The target is a bacterial phage-related tail protein.

Target sequence: MIYRTKDGDVLDQVCAKHYGDAPYSVEEVLAANPGLAAHGPVLSSGILIELPAVEETAQEKPTIRLWD

Starting binder sequence: SSSLSYYYLLRVRRNGKDRVVLIYDLKRDRFYRYRKRRPTLRFRIRDGNNYYTLEVSRKEFLKQLEKVEKEGKITKKVGGMEVTLERGSVYRR

The two are predicted to dock like this:
């Protein structure tokens, strides 16, 4: 779906409202919306954000340690 | 006092696609992700029908930010991904 931001929206809070307890919703939304991160995490009004459906059937690969 | 109001971005490139997986505000010590402050950070990258999960301790992540401040950005290749930690341009407009 498409969400239109309100002044003062914060990206992680918008994700929490729409996805509930889904732990990686911010990553999914950032992936679906190239360039969104350039607005910063605190959003002005009128930004259109794709809120993608989360597929639960995807296979999880082994976790990779990024830095020790 | 030269504290900058920059974000830090964790960026992942895989299969020719770039995405940001984390926005961090050093000034506020805030990770803009869903919920919970934890000693271990996990980031998920979706590629087709697979999820790839990266993991790093909060302590190690903050240590890497010190390198970013000195060196500009840092890049690591892991698991078929190119992971970059870098300063963002503006906190907000």
């Amino acid at each position: 779906m498409i969400y239109r931001t309100k002044d003062g929206d914060v990206l992680d809070q918008v994700c929490a409202k729409h996805y509930g307890d889904a732990p990686y919703s911010v990553e999914e939304v950032l992936a679906a919306n190239p360039g969104l991160a350039a607005h910063g995490p605190v959003l002005s009004s009128g930004i259109l954000i794709e809120l993608p459906a989360v597929e639960e059937t995807a296979q999880e690969k082994p976790t990779i340690r990024l830095w020790d | 006092s030269s504290s900058l109001s920059y974000y830090y971005l964790l960026r992942v490139r895989r299969n020719g696609k770039d995405r940001v997986v984390l926005i961090y505000d050093l000034k506020r010590d805030r990770f803009y992700r869903y919920r919970k402050r934890r000693p271990t950070l996990r980031f998920r990258i979706r590629d087709g029908n697979n999820y790839y999960t990266l993991e790093v301790s909060r302590k190690e992540f903050l240590k890497q930010l010190e390198k970013v401040e000195k060196e500009g950005k840092i890049t690591k290749k892991v698991g078929g991904m190119e992971v970059t930690l870098e300063r963002g341009s503006v906190y907000r407009r």

All structures and outcomes here are model predictions, untested by experiment.

Q: What does I23M+L54F+V90T do to the starting binder?

A: Predicted affinity rises, and this variant becomes the current lead. In the binder's second strand, M23 keeps isoleucine's contacts with target A37 and P41 and also reaches L30, so its longer chain may cover this nonpolar patch better. Binder F54 meets target I64 as leucine did, and position 90 has no steady contact. No single change can be credited.

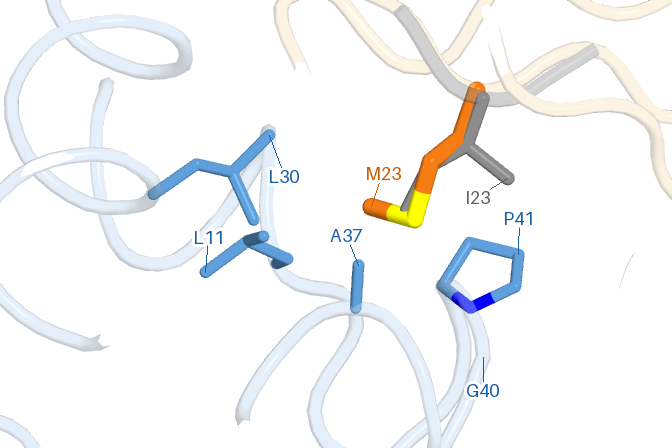
I23M near target L30, A37 and P41, with the old side chain gray, the new one orange and target residues blue. Throughout, dashed lines are the polar contacts of just the one model drawn; some don't hold up in repeat predictions, and the text doesn't count them.

Q: How does R42F+V78P compare with the current lead?

A: It comes out behind in the prediction. Binder R42 only grazed the target, whereas F42 rests against target Y24 and T63. Binder P78 trades target I64 for L66. Proline lacks a backbone NH and may disturb its strand.

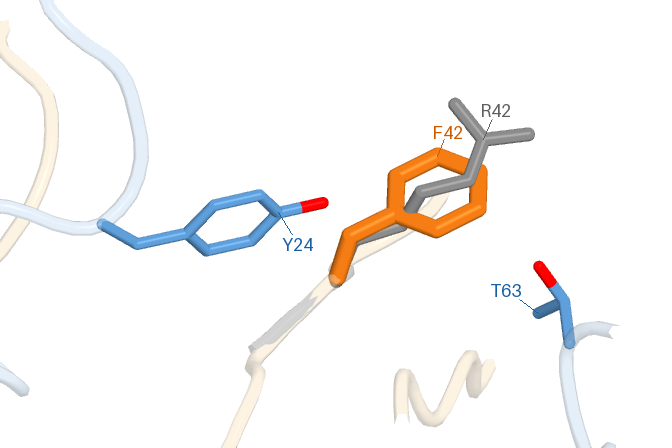
R42F beside target Y24 and T63.

Q: What follows from R35Y+R46H?

A: The predicted effect is negative. The binder's loop residue Y35 gains a hydrogen bond to target E27, but in the fourth strand H46 loses arginine's hydrogen bond to target T57. Histidine may be too short to replace it.

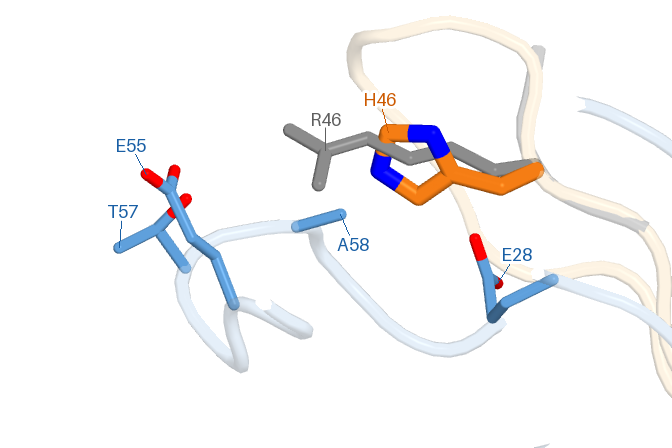
R46H with target E28, E55, T57 and A58.

Q: How does F43Y+N49S fare?

A: It is far inferior by the score. Binder F43 lay against target E27 and L66, which tyrosine only brushes, and neighboring binder R44 loses its backbone hydrogen bond to E27. The added hydroxyl may fit poorly here. Binder S49 preserves the backbone pairing with target Q59.

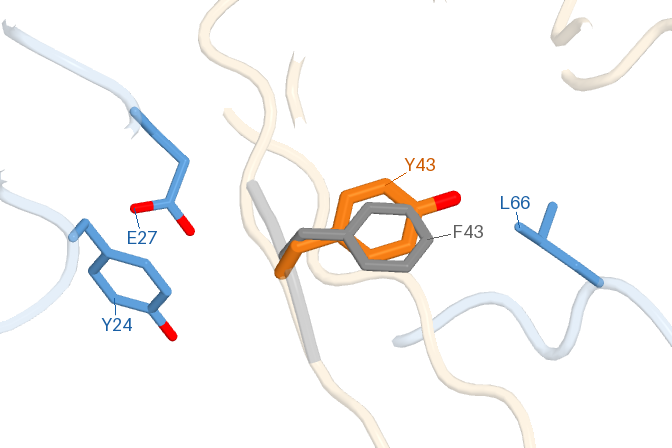
F43Y among target Y24, E27 and L66.

Q: What happens with L10H+Y34E+T53K?

A: Predicted affinity falls steeply, and the model cannot place the binder reliably. In the current lead, binder L10 touches target L66 and W67, Y34 touches A16, G20 and D21, and T53 pairs its backbone with I64. Polarity beside the nonpolar residues, or a negative charge near D21, could be responsible.

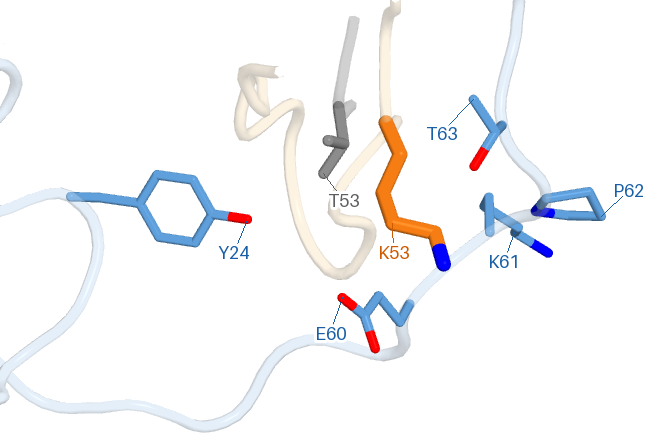
T53K with target Y24 and E60 through T63.

Q: And with Y7R+Y51N+L85E?

A: This variant comes out far behind in the prediction, with no dependable binding arrangement. Binder Y7 had hydrogen-bonded to the backbone of target A37 and A38, Y51 had lain against A58 and E60, and L85 against W67. Losing aromatic surface and placing a charge beside tryptophan are both plausible costs.

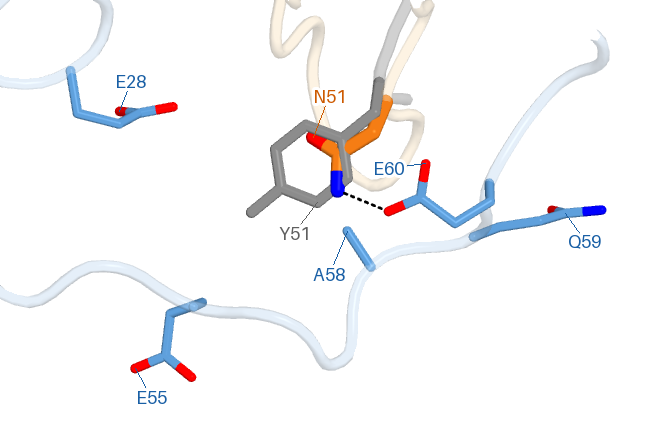
Y51N near target E55, A58, Q59 and E60.

Q: Where does F43M+T53I land?

A: It is superior by the score and becomes the current lead. In the binder's fifth strand, I53 keeps the backbone pairing with target I64 and adds contact with E60. Isoleucine suits strands and offers more nonpolar surface than threonine, which may help. Binder M43 touches the target less than phenylalanine did, although binder R44 gains a salt bridge to target E28.

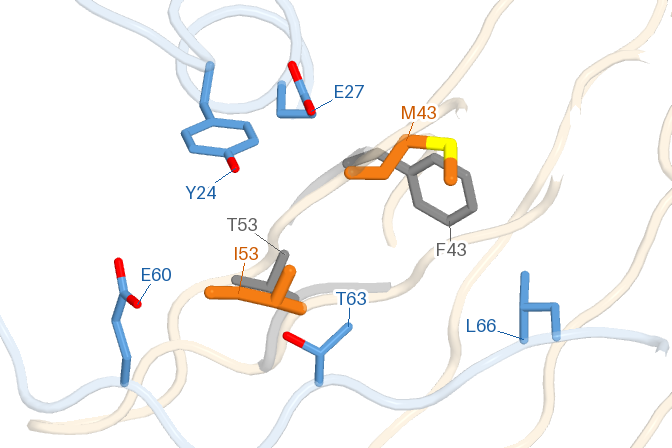
T53I and F43M with target Y24, E27, E60, T63 and L66.

Q: What is the effect of R33F+R35G+I53T?

A: Predicted affinity falls. Binder F33 gains contact with target V26, E27 and L30, but G35 has no steady partner and T53 gives up target E60. That loss, or a loop loosened by glycine, may outweigh the gain.

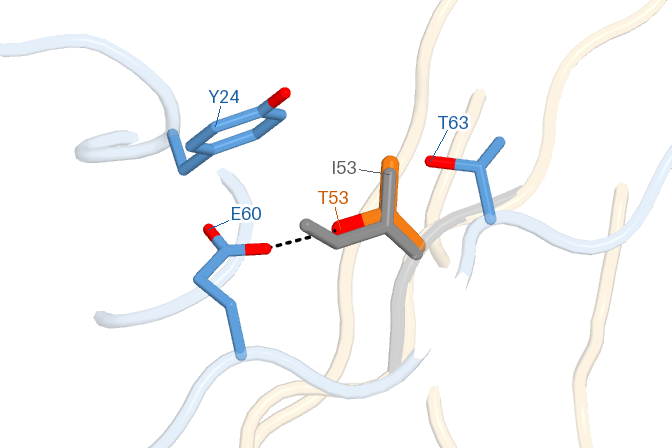
I53T beside target Y24, E60 and T63.

Q: How does R46I+E60Q+R93L perform?

A: The predicted effect is strongly negative. Binder R46 formed a salt bridge with target E55 and a hydrogen bond to the backbone of E56, and isoleucine can make neither. Binder Q60 still touches target W67, while position 93 stays clear of the target. Together with R46H, this suggests that the acidic stretch favors a long, positive side chain.

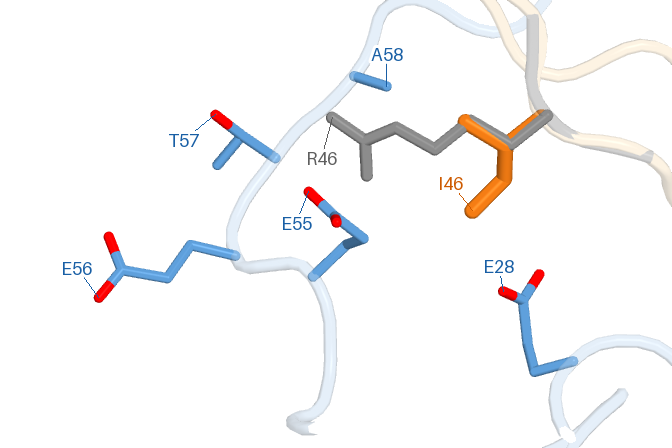
R46I near target E28 and E55 through A58.

Q: What comes of Q64K+I74F+L85H?

A: It is far inferior by the score. All three binder positions touch target W67 before and after, so those contacts do not explain the drop. Extra charge, bulk or polarity may fit poorly around the ring.

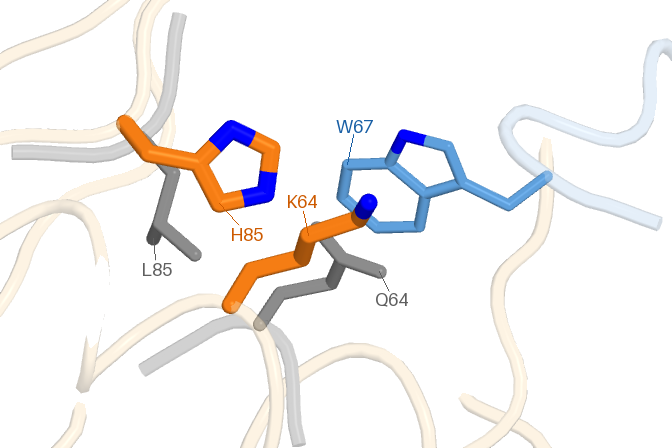
Q64K and L85H around target W67.

Q: What about M43L+I74R?

A: Predicted affinity falls sharply. Binder L43, like methionine, only skims target Y24 and E27, while R74 loses isoleucine's contact with target W67. Since I74F also appeared in a losing variant, this site may prefer a modest aliphatic side chain.

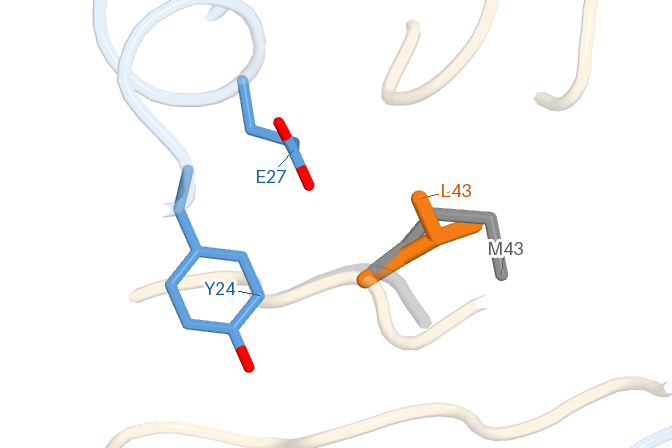
M43L beside target Y24 and E27.

Q: How does Y34N+M43F+F54L measure up?

A: It comes out behind in the prediction. Binder N34 hydrogen-bonds to target S25 and the backbone of G20 and A22, but gives up tyrosine's contacts with D21. Binder F43 makes only slight contact, and L54 keeps target I64 while losing L66. The new hydrogen bonds may not repay the cost of shedding water.

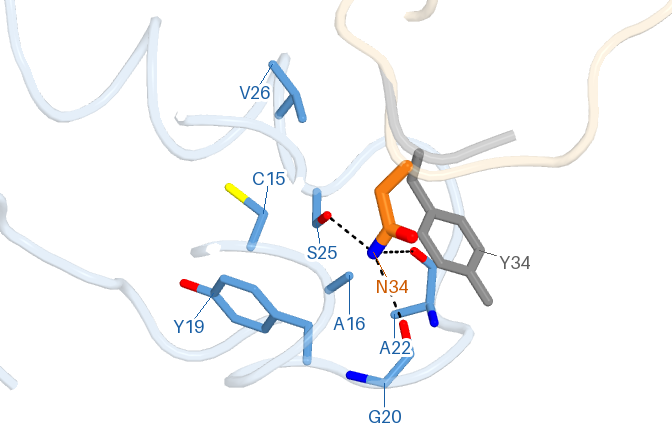
Y34N among target A16, G20, A22 and S25.

Q: What does Y34I+F54L+K76R bring?

A: The predicted effect is positive, making this the current lead. Binder I34 loses tyrosine's hydrogen bond to target D21 but nestles against C15, A16, D21 and V26, suggesting that a compact nonpolar group suits the site. Where binder K76 hardly met target W67, R76 lies against it and hydrogen-bonds to the backbone of L66. Binder L54 retains target I64 and L66. F54L also appeared in the previous variant, so it is no guarantee of a gain.

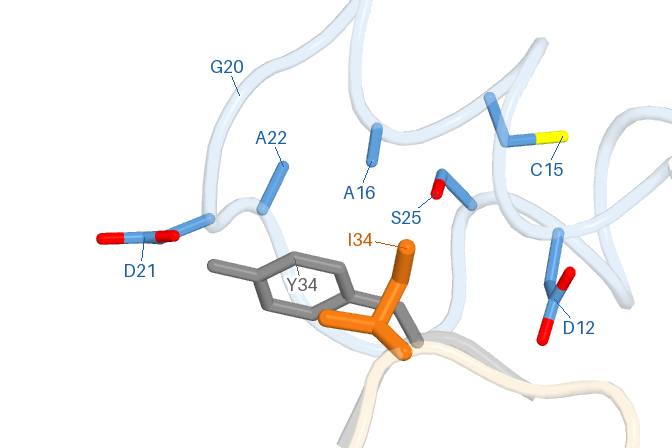
Y34I among target C15, A16, G20 and D21.

Q: What results from Y7W+K17R+K27N?

A: The variant is far inferior by the score. Binder W7 still covers target G40 and P41 but loses the hydrogen bonds to the backbone of A37 and A38. Binder positions 17 and 27 have no steady target contact, so the missing tyrosine hydroxyl is the likeliest cause.

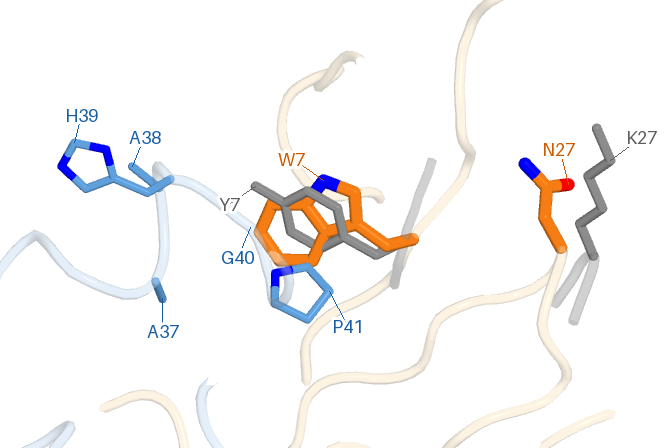
Y7W and K27N, shown with target A37 through P41.

Q: How does I53T+K73R+R93Q turn out?

A: Predicted affinity falls a long way. Binder T53 hydrogen-bonds to target E60 but no longer reaches Y24, and binder R44 loses its salt bridge to target E28. Binder positions 73 and 93 lie outside the interface. The result again points toward isoleucine at 53, without isolating it.

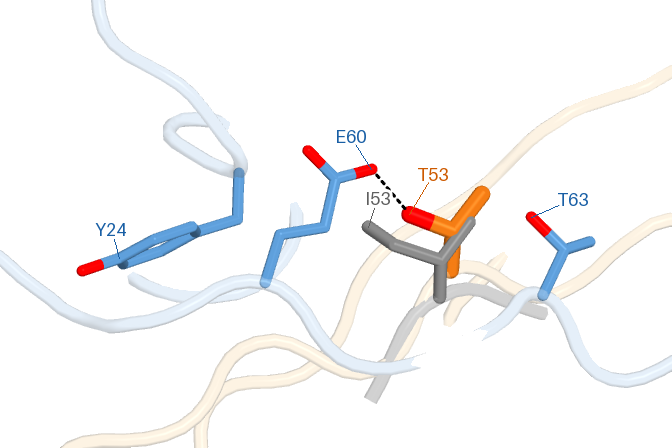
I53T with target Y24, E60 and T63.

Q: What does the model make of Y7W+R33Q+R38P?

A: It comes out well behind in the prediction. Binder W7 again lacks tyrosine's hydrogen bonds, and binder Y91 loses target P41 and V42. Binder position 33 remains marginal and 38 has no steady contact. The repeated drop strengthens the case for Y7, though proline could also alter its loop.

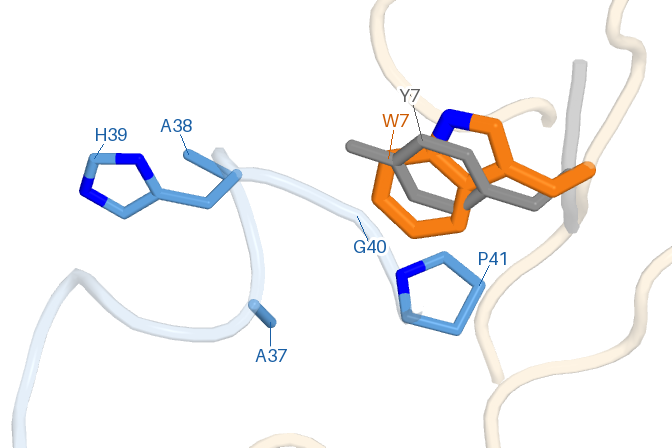
Y7W beside target A37 through P41.

Q: How does R33H+N50Q+Y52F compare?

A: The predicted effect is strongly negative. Binder H33 gains a backbone hydrogen bond with target D12 and touches V26 and L30, while Q50 keeps target K61. However, binder F52 loses target I64, and binder L10, V20 and I34 lose W67, L30 and A16, respectively. These scattered losses may reflect a shifted fit.

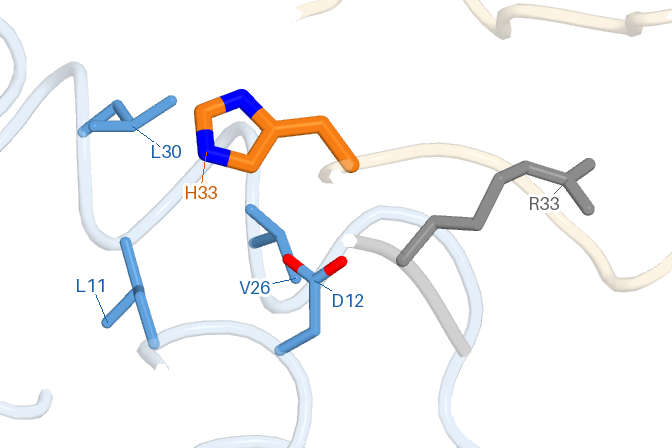
R33H near target L11, D12, V26 and L30.

The best design is the Y34I+F54L+K76R variant, which is far superior to the start by the score and has a confidently predicted interface. Overall it carries I23M+Y34I+F43M+T53I+K76R+V90T, with position 54 back at leucine.

Final sequence: SSSLSYYYLLRVRRNGKDRVVLMYDLKRDRFYRIRKRRPTLRMRIRDGNNYYILEVSRKEFLKQLEKVEKEGKITRKVGGMEVTLERGSTYRR

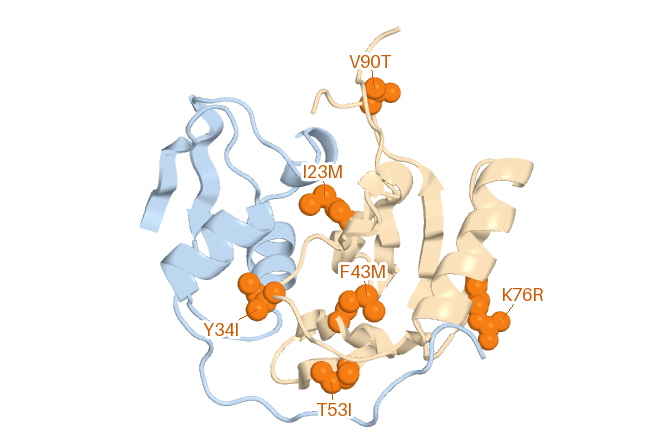
The final complex, with the target pale blue, the binder pale orange and side chains that differ from the start as orange spheres.

The predictions favor a binder whose residues 49 to 55 pair backbones with target Q59 through L66, with tyrosines at 51 and 52 and isoleucine at 53. Around target W67, they favor aliphatic binder residues at 10, 74 and 85, with R76 reaching the neighboring backbone. The target surface from L30 to P41 appears to suit binder M23 and the hydroxyl-bearing ring of Y7, while the site by target C15, A16 and V26 suits a compact nonpolar residue at binder 34. Binder arginines at 30, 44 and 46 complement the acidic target residues D12, E28 and E55.

The predictions argue against replacing binder Y7 or R46, adding charge or polarity in place of the aliphatic residues near target W67, and putting proline in a contacting strand. Because the changes came in groups, each preference remains an inference.